# Reading a nanobody interface on a cupin

Near the end of the target, a cupin from Acetobacteraceae, an aspartate sat where a loop gave way to a helix. It stood out as an acidic residue in a site built mostly from loops.

Target sequence: MKIAYLYGNLAKHEPFTIRVMMPAHSVIAPHTHNLDEMLTIISGSLDHYTGPKMNPSEGLHMEAGGFVHLPVNMAHALKAGDSGAVLQVSGVGPFVMVYVDPKDDPQHK

Starting nanobody sequence: QLQLVESGGGLVQAGGSMRLSCAASGTGKILYMGWHRQAPGKQRELVARIVGEYPFYDDSVKGRFTISRDNTKNTVYLQMNSLKVEDTAVYYCAALGMTVPGGDIPKTDYWGQGTQVTVSS

A model of the two together, with the target as the first chain:
């Protein structure tokens, strides 16, 4: 998974924009942010899940041009489709990610 | 900077109930709060945490413990029911916080002093 930093410092209280490249079938597990997140699908497709779980039948399919606003502390998850996805994320920092299940955090042990 | 103060610990019979409270004070934004415990000679382990409105429980306490949060008081609670001797430990309140609004703000773990919970058979 790769990140392009388009604007702003993610550690500061200021506007930012990033792009996230999700490989095919990759998963971002249920997590929250301390901000209102503006998420746009730039290319490819993904299934978007709100709430603390990724029930396979409950994903909302999104393609390029898709948009979702995620309020502060709303949990969501993403599963990239067969061609992967590029998404753009913007908001007002700091940009912090907290996993609902701490075992999903790559830095957790 | 945050300070966490636990209360509500003590001695309880197996099968009994106990409620722990943790009040957070100071400056900074709290990203989540939770409870860990450490039995003698063991590593500290996560018991429960609450992220926004989403609780998470270790499998050993699911169905017996309930975590809740009062955001108006920056206080988290752990309701412990059907207590077992194995639940005997020092219980620590924990928080993940940002220390200063604006500027470069590192995420920092904060810990309380701990409160002893002893479950007798």
């Amino acid at each position: 998974m790769k990140i392009a930093y388009l604007y702003g410092n993610l550690a500061k209280h200021e506007p930012f924009t990033i792009r996230v490249m999700m490989p095919a079938h990759s998963v971002i597990a249920p997590h929250t942010h301390n901000l209102d997140e503006m998420l746009t699908i730039i290319s490819g497709s993904l299934d978007h899940y709100t709430g603390p779980k990724m029930n396979p039948s409950e994903g909302l399919h999104m393609e390029a041009g898709g948009f979702v606003h995620l309020p502060v502390n709303m949990a969501h998850a993403l599963k990239a489709g067969d061609s992967g996805a590029v998404l753009q994320v913007s908001g007002v920092g700091p940009f912090v990610m907290v996993y609902v299940d701490p075992k999903d955090d790559p830095q957790h042990k | 900077q945050l300070q966490l103060v636990e209360s509500g610990g003590g001695l309880v019979q197996a099968g009994g109930s106990m409620r722990l409270s943790c009040a957070a004070s100071g400056t900074g934004k709290i990203l989540y709060m939770g409870w860990h415990r450490q039995a003698p000679g063991k590593q500290r382990e996560l018991v429960a945490r609450i992220v926004g409105e989403y609780p998470f429980y270790d499998d050993s306490v699911k169905g017996r413990f309930t975590i809740s949060r009062d955001n108006t008081k920056n206080t988290v609670y752990l309701q412990m029911n059907s207590l077992k001797v194995e639940d005997t430990a020092v219980y620590y309140c924990a928080a993940l916080g940002m220390t200063v609004p604006g500027g470069d703000i590192p995420k920092t773990d904060y810990w309380g002093q701990g409160t002893q919970v002893t479950v007798s058979s």

All structures and changes in binding described here were predicted, and none was measured. Numbering runs sequentially along each chain, without an antibody scheme. Each candidate was made by editing the incumbent, the best nanobody so far.

## The CDR2 and CDR3 loops

The first candidate carried R49S/G103Y, in CDR2 and CDR3 respectively. The starting design had no reliable placement on the target, so its contacts were unknown. Predicted affinity was lower. The candidate could not be placed either, leaving the loss unexplained.

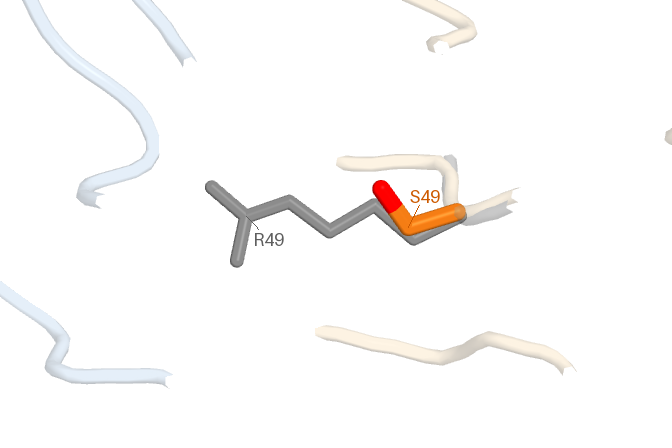
R49S, with the old binder laid onto the new pose; close-ups show old side chains in gray, new ones in orange and target residues in blue, though none is near enough here. Each close-up shows one of several predicted models, with close polar atoms joined by dashes; only those that persist from model to model count as bonds in the text.

G102Q/I105Y enlarged two CDR3 residues whose contacts were likewise unknown. Computed binding went down. Again there was no trustworthy geometry to interpret, and the starting design remained the incumbent.

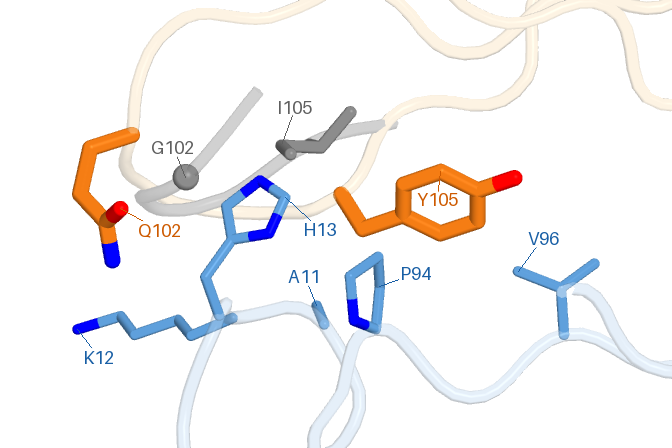
G102Q/I105Y beside target A11, K12, H13, P94 and V96.

G52A/L96R added a methyl group in CDR2 and a positive charge in CDR3 of the same unplaced nanobody. It ranked higher and became the incumbent. The complex was now well defined: binder A52 rested against target N73, while binder R96 made no lasting contact. Alanine may have filled a small gap or stiffened the loop, although an indirect contribution from the arginine was also possible.

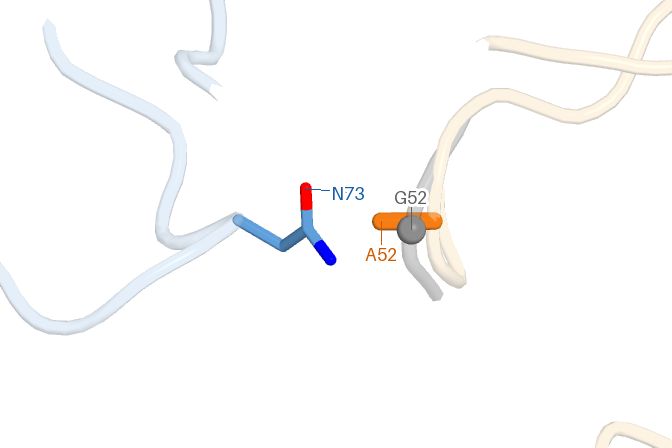
G52A beside target N73.

## The aromatic face and its neighbours

Y54P/G103N replaced a tyrosine that lay against target T32, P52, A75 and V100 and hydrogen-bonded to the A75 backbone. Binder G103 had only grazed target A11. The pair was predicted to weaken binding greatly, and the nanobody lost its defined placement. Proline lacks both the aromatic ring and the hydroxyl and constrains the backbone, which made it the likelier cause.

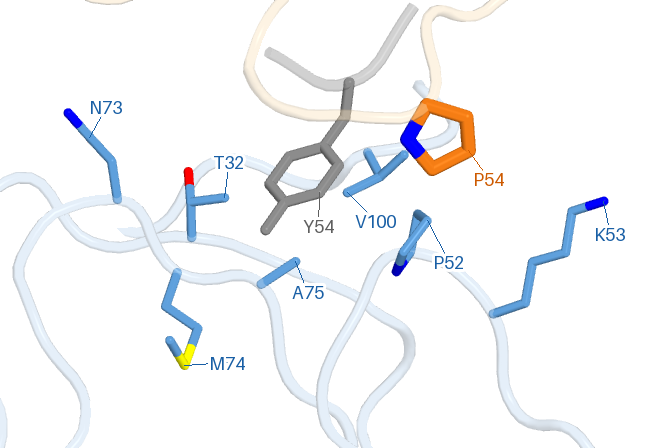
Y54P laid onto the earlier design's pose, with target T32, P52, N73, A75 and V100.

Y32G/F56S removed two rings: binder Y32 had covered target V98, and binder F56 had leaned on target D101 and P102. Computed binding fell sharply, and no dependable complex emerged. Glycine and serine probably left those surfaces uncovered, but their effects could not be separated.

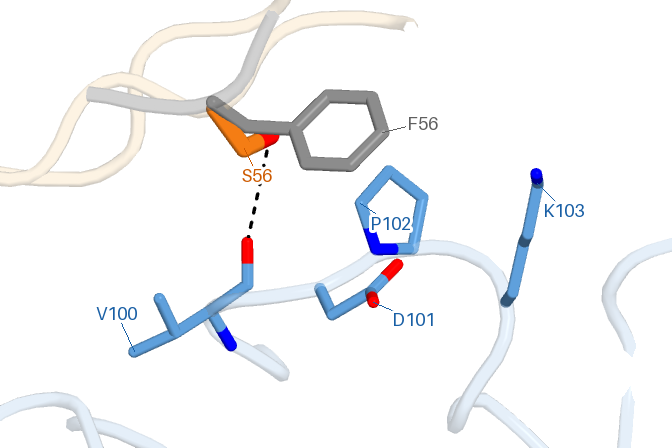
F56S beside target V100, D101, P102 and K103.

Y54W/G102Q enlarged the ring that met target T32, P52, A75 and V100, and replaced a glycine with no persistent contact. This candidate ranked far lower, with an uncertain placement. Tryptophan may have been too broad, or unable to reproduce the bond to target A75. G102Q had also appeared in an earlier losing candidate and could have shared the blame.

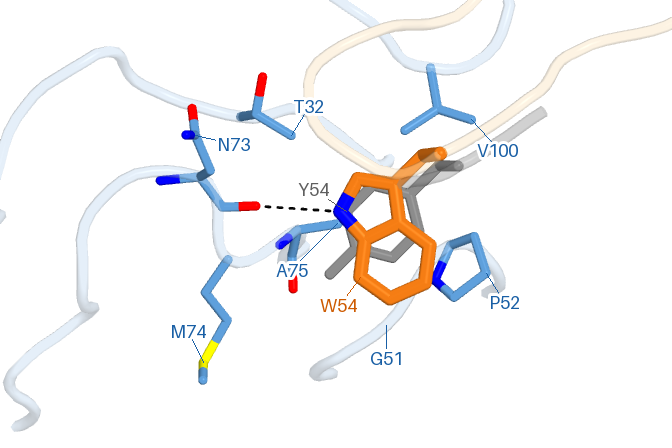
Y54W among target T32, P52, M74, A75 and V100.

In A52K/G103S, lysine replaced the alanine against target N73, and serine replaced the glycine skimming target A11. Predicted affinity was much lower. No new contacts could be assigned, but a long, charged side chain plausibly crowded a spot that had accommodated a methyl group.

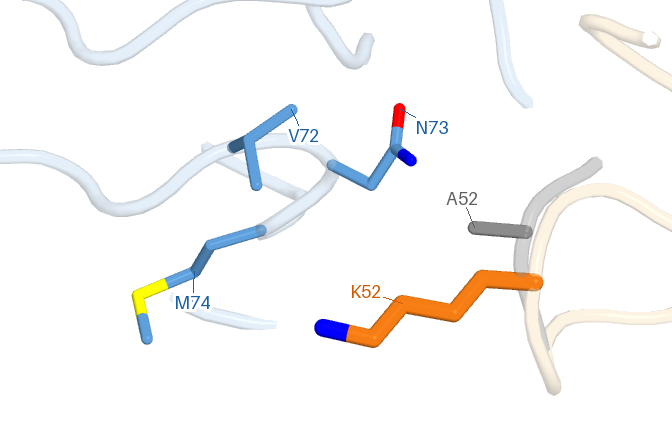
A52K beside target V72, N73 and M74.

Y54I/P101H exchanged the tyrosine bonded to target A75, along with a CDR3 proline that rested on target H13. Computed binding went down steeply, and the binding mode became unclear. Isoleucine is hydrophobic but lacks tyrosine's reach and polar tip. Losing the proline may also have loosened CDR3.

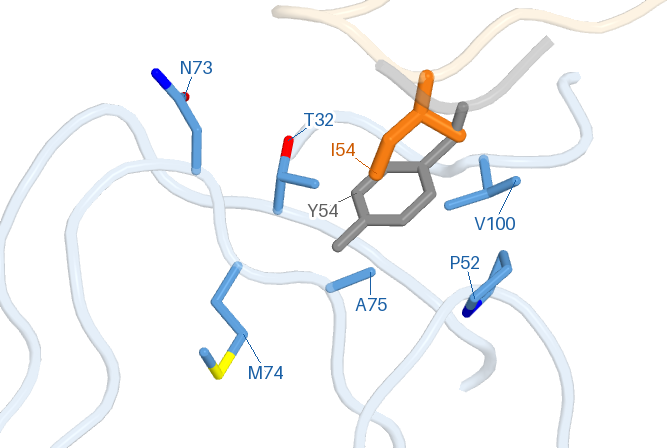
Y54I among target T32, P52, M74, A75 and V100.

## CDR1 and the contacts around the target helix

K29E/K107E reversed two charges. Binder K29 had brushed target N34, and binder K107 had lightly touched target V96 and M97. The candidate ranked far lower and could not be placed reliably. Such marginal contacts did not explain so large a loss. The incumbent still carried only G52A/L96R.

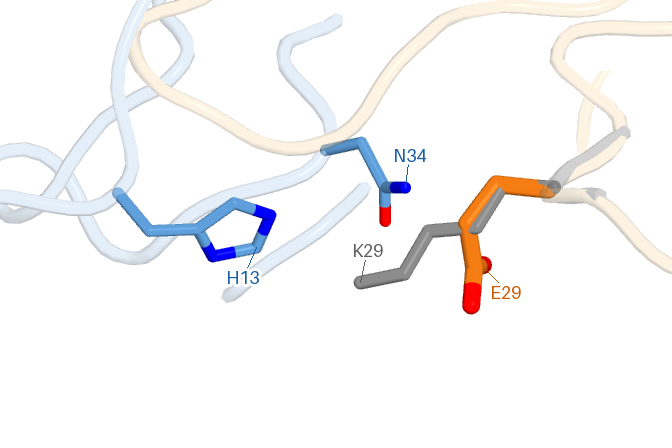
K29E laid onto the earlier design's pose, with target H13 and N34.

F56W/D104K enlarged the ring on target D101 and P102, and reversed a charge that just reached target A11. The pair was predicted to strengthen binding, and both edits were carried forward. Binder W56 kept the packing and added a hydrogen bond to target D101, the aspartate before the helix, while binder K104 had no stable partner.

Elsewhere, framework L46 settled against target P102, binder L31 lost its packing on target V96, and binder I105 drew away from target A11 and P94. Tryptophan's ring NH can donate a hydrogen bond where phenylalanine cannot. That was a likely source of the gain, though neither edit was tested alone.

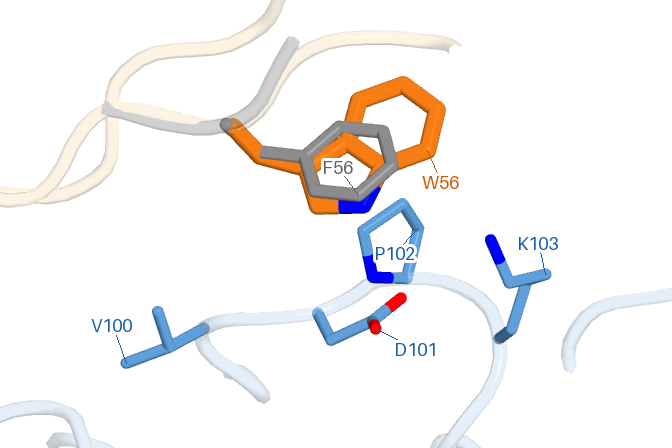
F56W beside target V100, D101, P102 and K103.

L31Y/Y54F enlarged a leucine in glancing contact with target N34 and V96, and removed the hydroxyl from the tyrosine bonded to target A75. Predicted affinity dropped far below the incumbent's, and no clear placement remained. The result was consistent with a need for that hydroxyl, but extra bulk at binder position 31 could also have caused it.

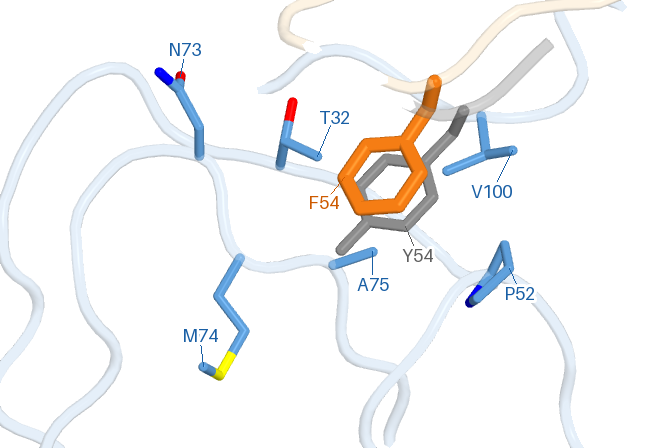
Y54F among target T32, P52, M74, A75 and V100.

K29E/P106I changed the lysine brushing target N34, together with a CDR3 proline that had no regular contact. Computed binding went up, and this candidate became the incumbent. Binder E29 lay against target N34 and hydrogen-bonded to it, presumably accepting from the amide. Binder I106 found no steady partner, but binder V100 gained packing with target P94, and binder I105 returned to target A11.

Either the new bond or a reshaped CDR3 could have helped. In hindsight, K107E was the likelier problem in K29E/K107E, although the incumbent had changed in between.

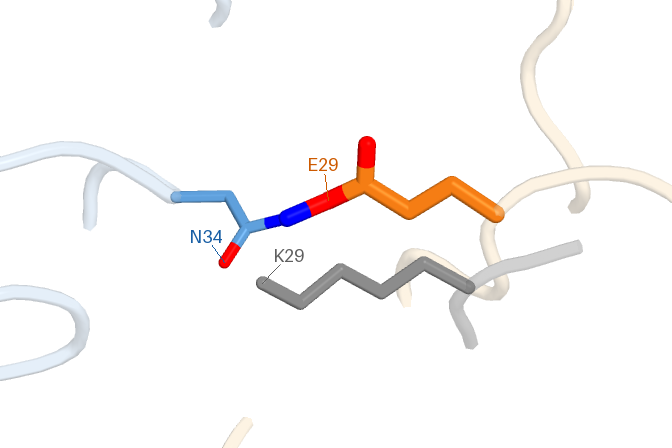
K29E beside target N34.

## Along the target loop from P94 to D101

L31V/W56E shortened a leucine that grazed target V96 and V98, and replaced the tryptophan engaging target D101 and P102. The candidate ranked much lower, with no convincing complex. Glutamate probably sacrificed the ring's packing while bringing a negative charge near the aspartate. The valine's share was unknown.

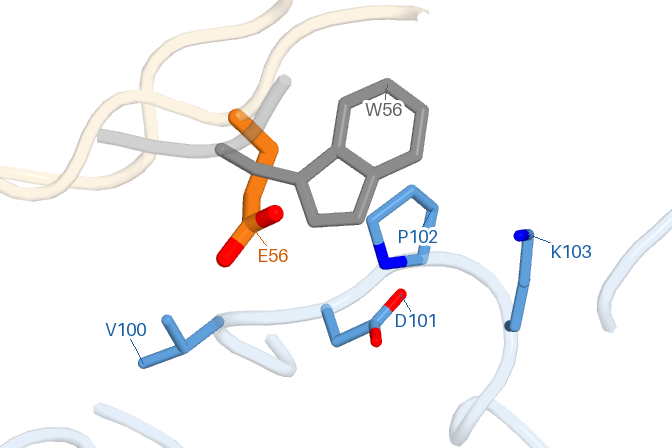
W56E beside target V100, D101, P102 and K103.

R49K/A52V altered an arginine that hydrogen-bonded to the backbone of target Y99 and lay against target P102, plus the alanine on target N73. Predicted affinity was lower. Binder K49 kept the hydrogen bond but lost the proline contact, while binder V52 still met target N73. Arginine's broad, flat end may have served both roles better, though valine's bulk could also have cost something.

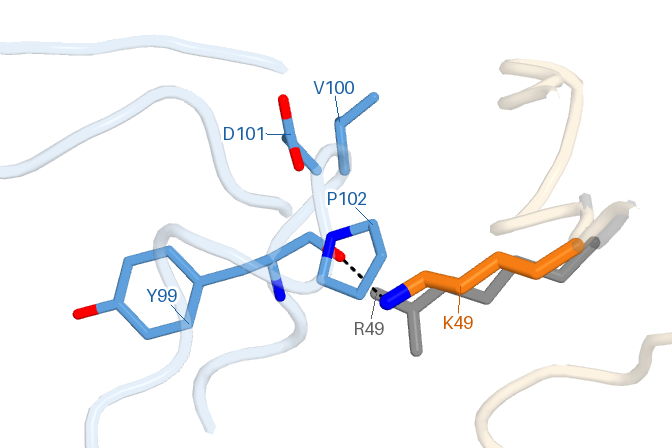
R49K beside target Y99, V100, D101 and P102.

Y54N/K104G shrank both the tyrosine spanning target T32, P52, A75 and V100 and a lysine by then skimming target A11. Computed binding fell a long way. Binder N54 still touched target P52 and V100, but lost T32 and A75, including the hydrogen bond. Binder G104 kept the faint contact with target A11, so asparagine's short reach was the more likely explanation.

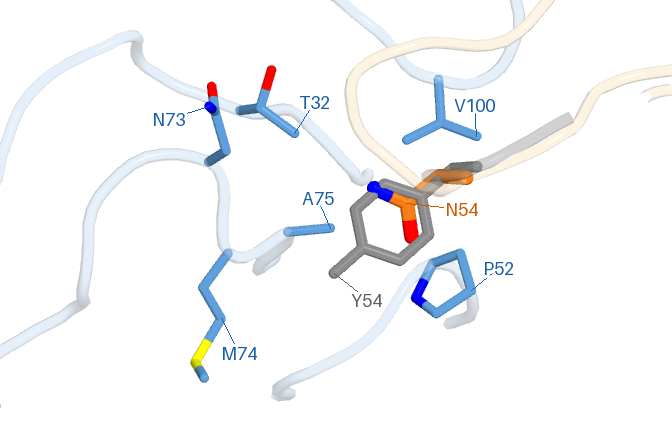
Y54N among target T32, P52, M74, A75 and V100.

L31N/I105L replaced the leucine grazing target V96 and V98, and an isoleucine nestled against target A11, P94 and V96. The edits were predicted to weaken binding severely. Binder L105 held only target V96, while binder N31 made faint contacts with target N34, V96 and V98. Leucine's different branching apparently fitted less well, and a polar group near the valines may have added to the loss.

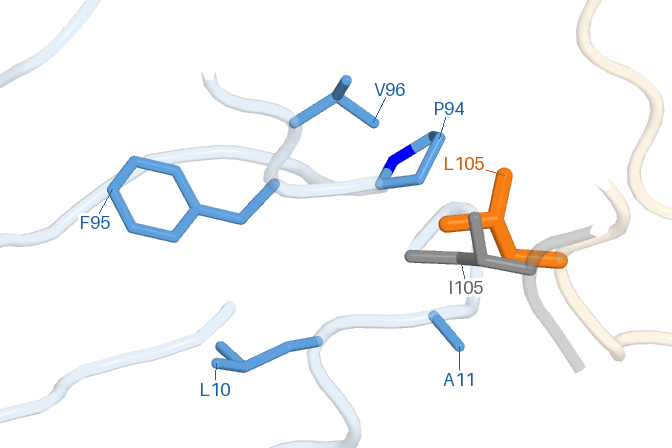
I105L beside target L10, A11, P94, F95 and V96.

## The whole interface

The best design carried K29E/G52A/F56W/L96R/D104K/P106I. It ranked far higher than the start, and its interface was predicted with confidence.

Final sequence: QLQLVESGGGLVQAGGSMRLSCAASGTGEILYMGWHRQAPGKQRELVARIVAEYPWYDDSVKGRFTISRDNTKNTVYLQMNSLKVEDTAVYYCAARGMTVPGGKIIKTDYWGQGTQVTVSS

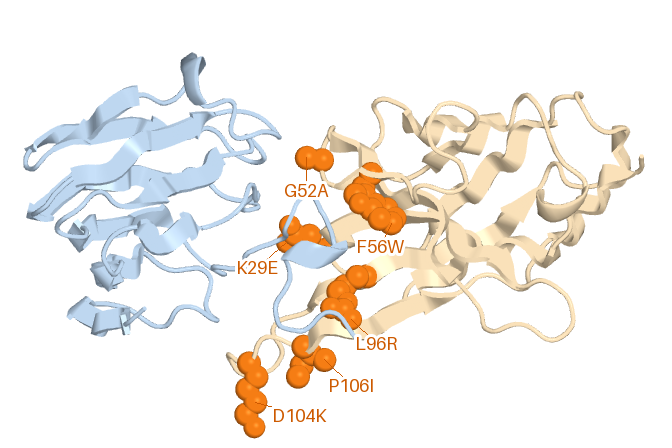
The final complex, with the target in pale blue, the binder in pale orange and side chains that differ from the start as orange spheres.

In CDR2, the predictions favored aromatic rings that could also form hydrogen bonds: tyrosine at binder position 54 for target A75 and its surroundings, and tryptophan at 56 for target D101 and P102. They also favored arginine at binder position 49, bridging target Y99 and P102, and a small alanine at 52 against target N73. In CDR1, the preferred design offered glutamate at 29 to target N34 and tyrosine at 32 to target V98.

Nonpolar side chains completed the modelled interface. Binder I105 covered target A11, P94 and V96, supported by binder M98 and V100. Binder V51 met target T32 and V98, and binder L46 met target P102.

The predictions disfavored every candidate that replaced binder Y54, L31, R49, G103 or I105, removed the ring at 32 or 56, or put something larger than alanine at 52. Because edits came in pairs, these cautions were best supported where different replacements agreed and the contacts offered a reason, above all at binder Y54.